# Nanobody recognition of virulence-associated protein A

A tryptophan, set in a helix, was the only aromatic residue at this site on virulence-associated protein A from Alphaproteobacteria. The surface around it mixed aliphatic side chains with polar and charged ones.

Target sequence: MTTRNPERCPSHPGEILAEALENLDISKTEIARILQISRQHLHGVLKGTRPVTAATAARIGKLLGNGPALWLQLQANYDTWHALRDIDVSSIPTLTVGSVDAQIEHSH

Starting nanobody: EVQLVESGGGLVQPGGSLRLSCAASGFVFPVFNMSWVRQAPGKGLEWVATIRASGSKTDYVDSVKGRFTISRDNAKKSLYLQMNSLRAEDTAVYYCAAHLGPSPYELELLNYRGQGTLVTVSS

Predicted complex (target, then binder):
């Protein structure tokens, strides 16, 4: 397979869920009822304004039969891509095998 | 238990044809986009073709356009690849894959992949 372009923003899990639900002949109101969450909560997830939590991933994973793991990985990919671009980590050192013996660099 | 079982591989001469099949079970087949991916000897995985869950849209890698046709039958939970005008470079293990999302290039989005079927194109 072609390697994923790390500069491209991963899809929010809500976009993927919205596409999956479009293939079902079931209203969003009925989906929310089946998932035992509010319509407002479902809409927030679908719009990408709410994250997929472990609890929501468990419900969606049961509904679609693919389990919670993929949904959580999608959320983590999305959140990590944004965090690495939004958070300045340039002053945090990377420890190496030699650095473990010398602890954290003292030049700061 | 999710299973994807490929079949239809074999030995064929250049210019020949094969039809691969994939039988799916254990998941909600109509929800998933389906792809064929292949691995040539000593090479990495290469995406070959994708068909959307509804069957309404297909996409192919350039090297197979006009020669390969992907199709699906949601009632039979089956995916197909018709391969015509086969060439030596088409020799590979072909895998059936199920994924959510539009792009097979995101390996994390591959939910399921089968064990593969070998296609050998040789004189």
């Amino acid at each position: 397979m072609t390697t994923r372009n790390p500069e491209r923003c991963p899809s929010h899990p809500g976009e993927i869920l919205a596409e999956a639900l479009e293939n079902l002949d079931i209203s969003k109101t009925e989906i929310a009822r089946i998932l035992q969450i509010s319509r407002q909560h479902l809409h927030g997830v679908l719009k990408g304004t709410r994250p997929v939590t472990a609890a929501t991933a468990a419900r969606i994973g049961k509904l679609l039969g693919n389990g919670p793991a993929l949904w959580l990985q999608l959320q983590a990919n999305y959140d990590t891509w944004h965090a690495l671009r939004d958070i300045d980590v340039s002053s945090i050192p990377t420890l190496t095998v030699g650095s473990v013996d010398a602890q954290i660099e003292h030049s700061h | 238990e999710v299973q994807l079982v490929e079949s239809g591989g074999g030995l064929v001469q250049p210019g020949g044809s094969l039809r691969l099949s994939c039988a799916a079970s254990g998941f909600v087949f109509p929800v998933f986009n389906m792809s064929w991916v292949r691995q040539a000897p000593g090479k990495g995985l290469e995406w070959v073709a994708t068909i959307r869950a509804s069957g309404s849209k297909t996409d192919y890698v350039d090297s197979v356009k006009g020669r390969f046709t992907i199709s699906r039958d949601n009632a039979k939970k089956s995916l197909y690849l018709q391969m015509n005008s086969l060439r030596a470079e088409d020799t590979a293990v072909y895998y059936c894959a199920a994924h959510l999302g539009p792009s097979p290039y995101e390996l994390e989005l591959l939910n399921y992949r089968g064990q593969g079927t070998l296609v050998t194109v040789s004189s």

Residues are numbered sequentially along each chain, not by an antibody scheme. Initially, binder L100 in CDR3 lay against that tryptophan, W71, and target I16 and L70, while binder V31 in CDR1 met target A20, L24 and L64. Binder R52 and E108 formed salt bridges with target E19 and R4, respectively.

All structures and outcomes here were computed, and none was measured in an assay. Each variant was made from the best binder so far, called the reference, and compared with it.

## Y112T

For Y112T, predicted binding was about level. The CDR3 tyrosine had rested on target N66, whereas threonine found no steady partner. The pose shifted and binder E108 lost its salt bridge to target R4, suggesting that neither contact was essential. The starting design remained the reference.

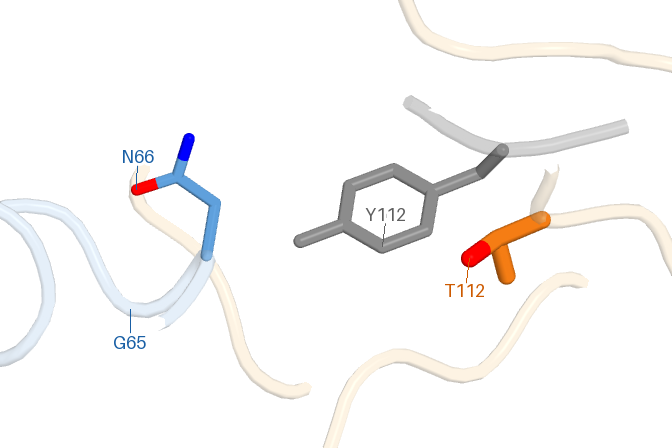
Y112T is shown near target G65 and N66, with the old side chain gray, the new one orange and target residues blue. Throughout, dashed lines are the polar contacts of just the one model drawn; only those that persist from model to model count as bonds in the text.

## P102A

In the modelled complex, P102A bound about as favorably as the reference. Neither proline nor alanine at this CDR3 position made lasting contact with the target, and proline stayed.

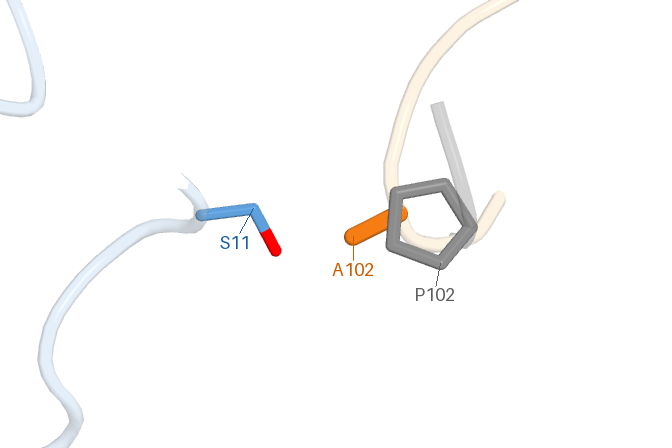
P102A is shown near target S11, with the old binder laid onto the new pose.

## V31A

With V31A in place, the target was predicted to be engaged better. Alanine kept only target L24 among valine's partners, but binder F27 gained contact with target G65, and binder F32 with target L64. The smaller side chain probably let the surrounding CDR1 loop settle against the surface. This variant became the reference.

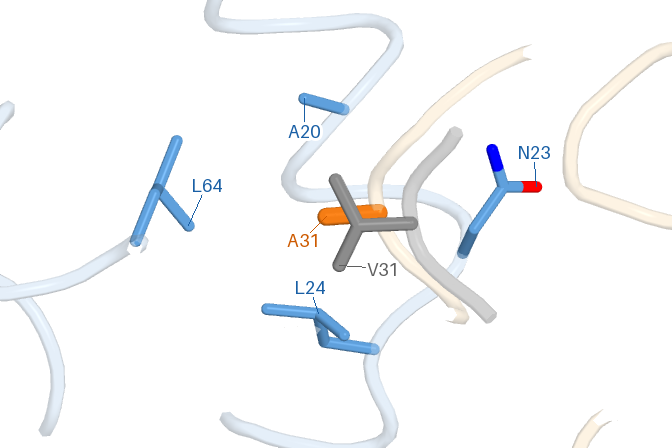
V31A is shown with target A20, N23, L24 and L64.

## A31V+N33S+E108I

For A31V+N33S+E108I, computed binding got worse. Binder A31 had lain against target L24, N33 in CDR1 had lacked a steady partner, and E108 in CDR3 had grazed target L70 and L74. The variant had no reliable pose, so contacts could not apportion the loss. It was discarded.

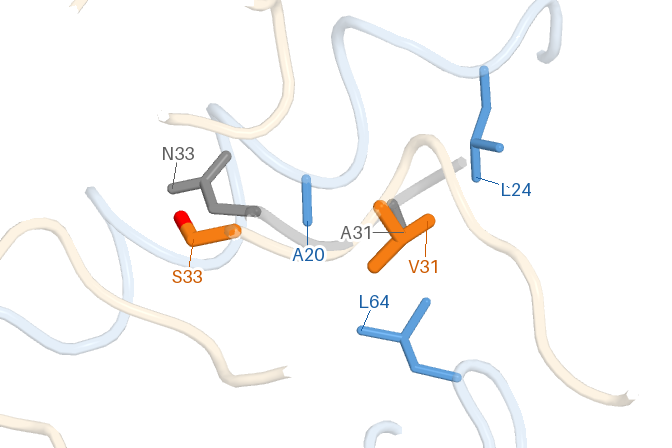
A31V+N33S is shown with target A20, L24 and L64.

## P30Y

The prediction for P30Y was that binding went down. The CDR1 proline had only brushed target N23 and L24, and the tyrosine variant could not be placed with confidence. Added bulk or the loss of proline's backbone constraint may have disturbed the loop. Proline was retained.

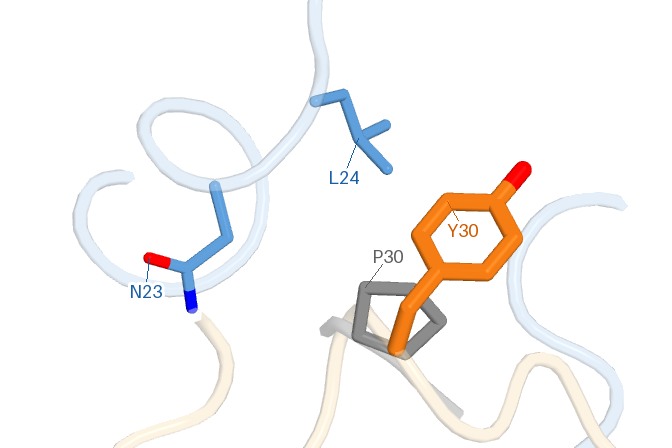
P30Y is shown beside target N23 and L24.

## A53T+G101K+N111I

As modelled, A53T+G101K+N111I bound less favorably than the reference. In CDR2, threonine kept alanine's contact with target N23 and added a hydrogen bond to it. In CDR3, G101 had skimmed target I16 and E19, whereas lysine leaned on I16 and hydrogen-bonded to target S11. Binder I111 met target L70, as asparagine had.

These contacts did not explain the decline, although drawing a charged lysine out of water may have carried a cost. None of the replacements was kept.

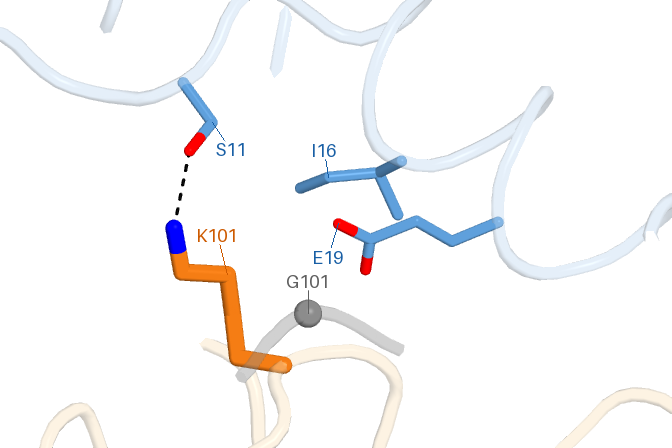
G101K is shown with target S11, I16 and E19.

## F32I

With F32I in place, predicted engagement was far worse. The CDR1 phenylalanine had spanned target L64 and N66, and the variant gave no dependable pose. Isoleucine is also hydrophobic, so the ring's reach and flat shape were probably what mattered. F32 stayed.

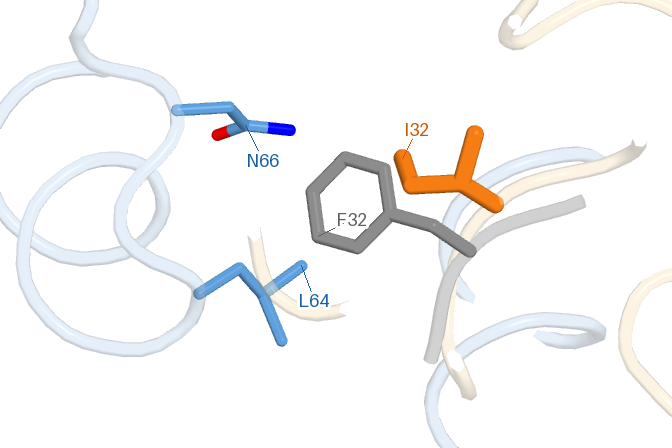
F32I is shown with target L64 and N66.

## A53S

In the case of A53S, computed binding stayed about where it was. Serine exchanged alanine's packing against target N23 for a hydrogen bond to it. Such a bond competes with water and may have brought little net benefit. The reference was unchanged.

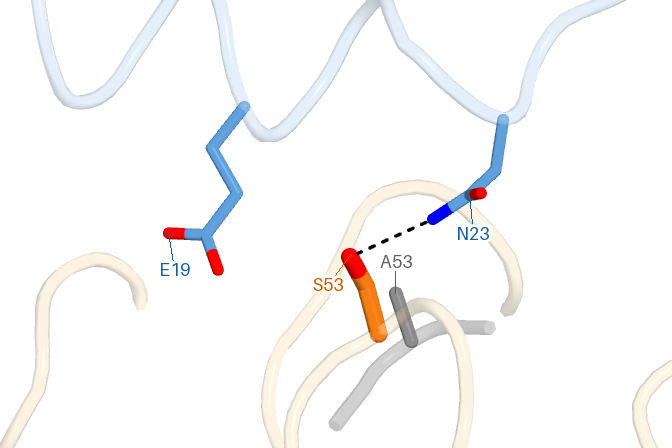
A53S is shown near target E19 and N23.

## P102I

For P102I, the binding prediction was essentially flat. Isoleucine, like proline and alanine, found no steady partner, although binder Y105 gained contact with target T2. The position appeared tolerant, and the replacement was not adopted.

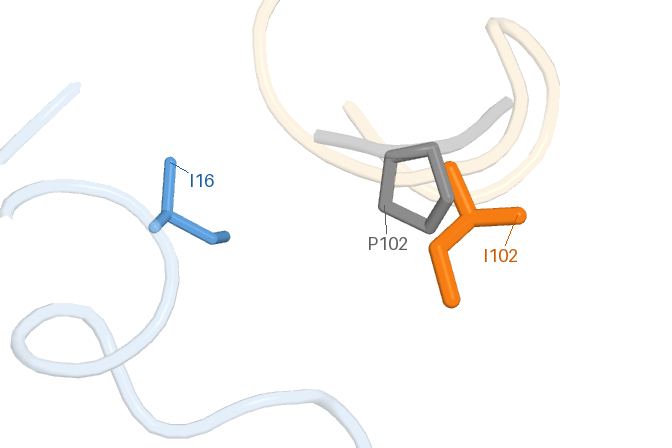
P102I is shown near target I16.

## V28T

In the modelled complex, V28T bound more favorably than the reference. The CDR1 valine had nestled against target L24 and L64, with a hydrogen bond between its backbone and that of L64. Threonine preserved all of this and added hydrogen bonds to the backbone of target L63 and L64.

Those leucines end a helix, where backbone carbonyls often lack partners. Threonine probably suited the spot because it offered a hydroxyl within nearly the shape of valine. V28T joined V31A in the reference.

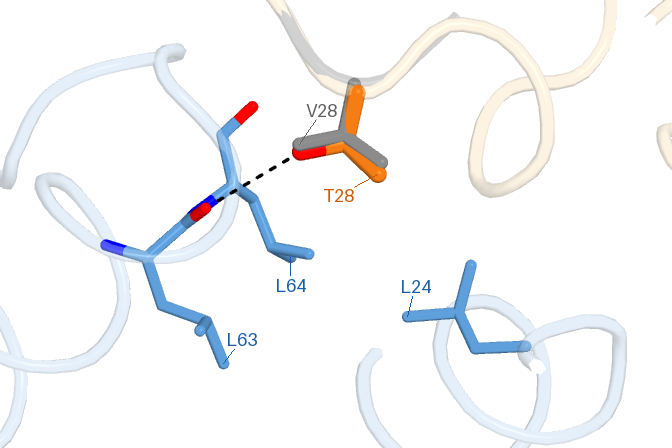
V28T is shown with target L24, L63 and L64.

## A53G

With A53G in place, the target was predicted to be engaged about equally well. Alanine and glycine both only grazed target N23. Binder N33 gained a hydrogen bond to target E19 while binder F32 lost its packing against target L64, changes that may have cancelled. The reference stood.

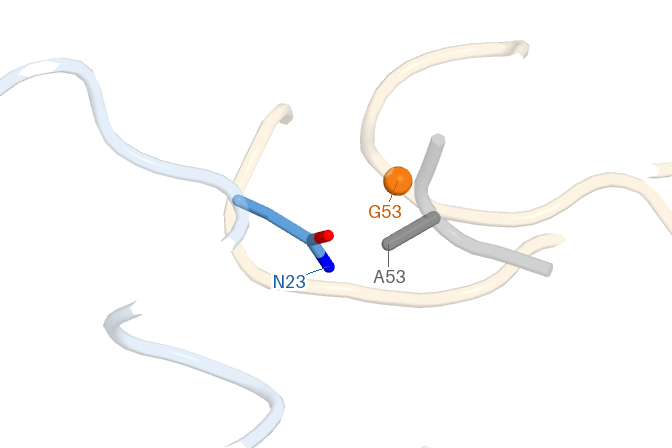
A53G is shown beside target N23.

## A53G+Y105R+N111Q

For A53G+Y105R+N111Q, computed binding got better. Binder position 53 still only brushed target N23, and R105 in CDR3 touched target T2 more lightly than tyrosine had. Binder N111 had scarcely reached target N66 and L70, whereas the longer glutamine hydrogen-bonded to N66.

In CDR1, A31 gained contact with target L24 and a backbone hydrogen bond to target N23, and binder N33 bonded to target E19. Meanwhile, binder T28 lost its packing against target L24, as did binder L100 and L109 against target L70.

Glutamine's reach plausibly helped, but only A53G had been tested alone, with little effect, so no single replacement earned the credit. All three entered the reference.

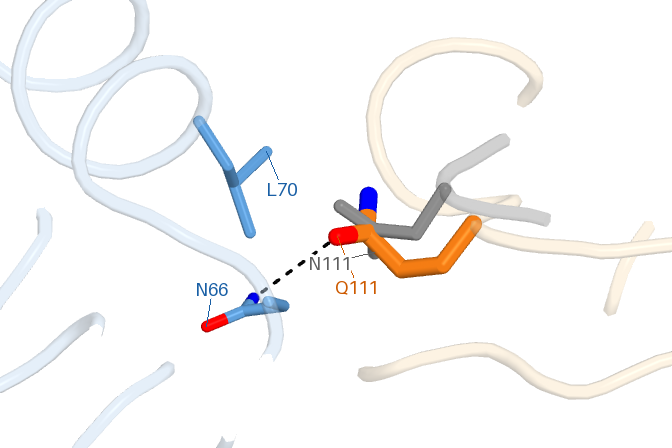
N111Q is shown with target N66 and L70.

## P30L

The prediction for P30L was that binding went down. Leucine pressed against target N23 and L24, which proline had only skimmed, and binder L100 regained target L70. However, binder A31 lost contact with target A20. As with tyrosine, a larger residue lacking proline's constraint may have distorted CDR1. Proline stayed.

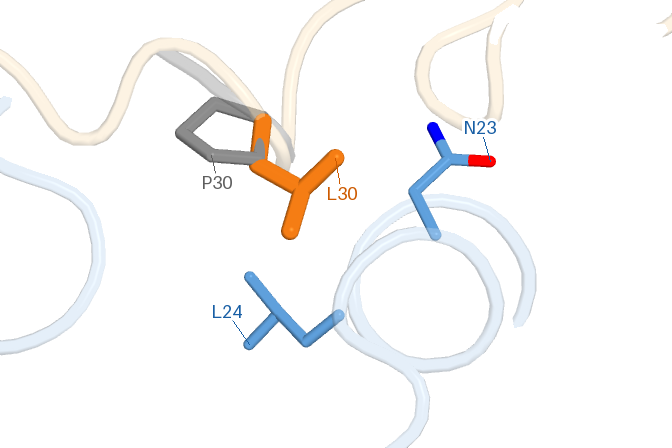
P30L is shown beside target N23 and L24.

## R105S

As modelled, R105S bound about as favorably as the reference. Arginine had made glancing contact with target T2, and serine did the same with target M1 and T2. The positive charge therefore seemed dispensable, though R105 remained in the reference.

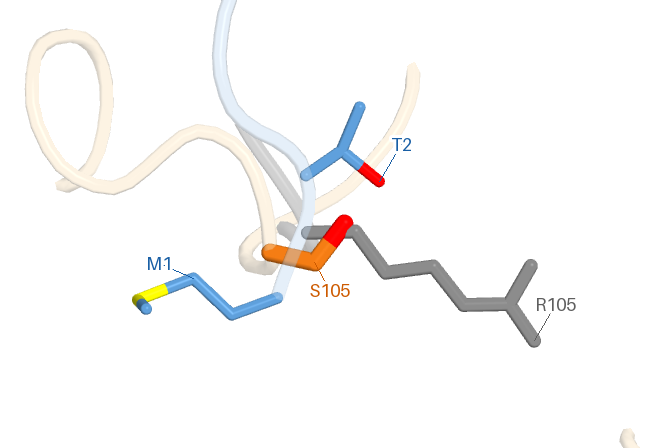
R105S is shown with target M1 and T2.

## A31V

With A31V in place, predicted engagement was far worse. Valine kept the backbone hydrogen bond to target N23 and the contact with L24, but traded target A20 for L64. Binder F27 came off target G65, and binder T28 lost both its hydrogen bond to target L63 and its backbone pairing with L64.

New contacts of binder L100 with target L70 and binder P104 with target M1 did not compensate. The branched side chain probably wedged CDR1 away from the helix end, mirroring the V31A result. Alanine was retained.

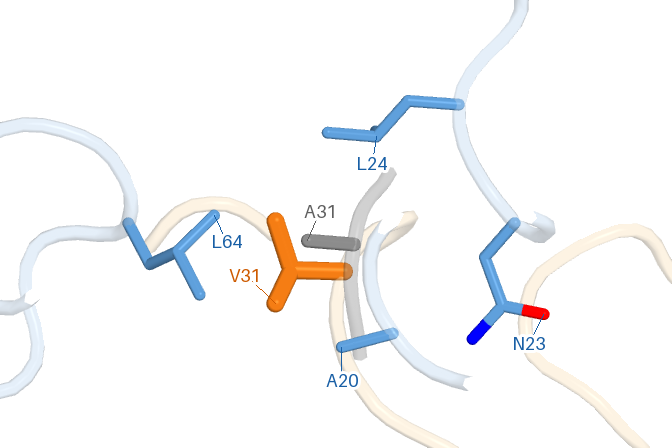
A31V is shown with target A20, N23, L24 and L64.

## F27L

In the case of F27L, computed binding stayed about where it was. This CDR1 position moved its contact from target G65 to N66. Binder L100, L110 and Q111 gained packing against target L70, M1 and N66, respectively, while binder A31 lost its backbone bond to target N23. The exchange was apparently even, and F27 stayed.

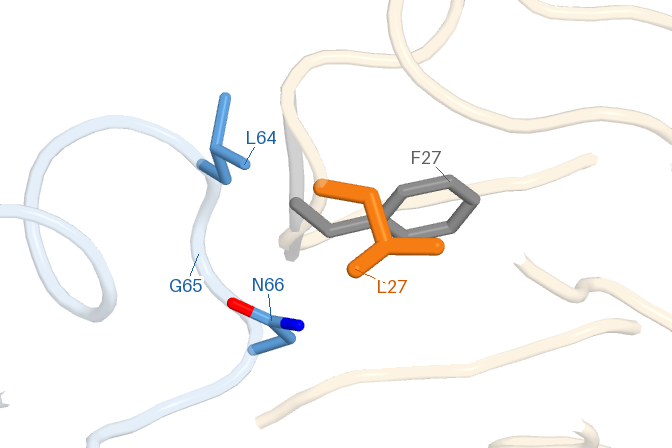
F27L is shown with target L64, G65 and N66.

## V28T+V31A+A53G+Y105R+N111Q

The best design carried these five replacements and was predicted to bind far better than the starting nanobody.

Final sequence: EVQLVESGGGLVQPGGSLRLSCAASGFTFPAFNMSWVRQAPGKGLEWVATIRGSGSKTDYVDSVKGRFTISRDNAKKSLYLQMNSLRAEDTAVYYCAAHLGPSPRELELLQYRGQGTLVTVSS

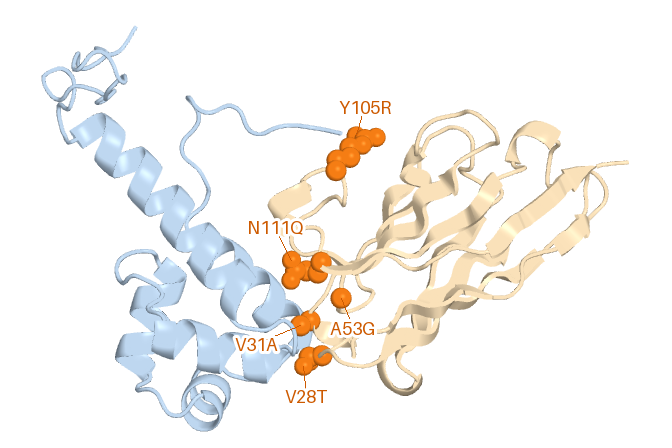
The final complex is shown with the target pale blue, the binder pale orange and the side chains that differ from the start as orange spheres.

## What the target asked of a binder

The predictions favored a CDR1 fitted closely to target A20, N23, L24 and the stretch from L63 to N66. On the binder, that meant threonine at 28 to hydrogen-bond with the helix end, proline at 30, a small alanine at 31 and an aromatic ring at 32. Binder N33 added hydrogen bonds to target E19 and N23.

In the favored CDR3, hydrophobic L100 and L109 together covered target I16, W71 and L74. Binder L107 met target M1, acidic E108 paired with target R4, and the amide of Q111 reached target N66, although none of these was tested alone. Binder positions 27, 53, 102, 105 and 112 tolerated the single replacements tried.

The predictions disfavored valine at binder position 31, isoleucine at 32 and bulky residues at 30. Extra contacts did not reliably improve computed binding, and the gains traced to single replacements came from trimming a side chain or adding a hydroxyl to a shape that already fitted.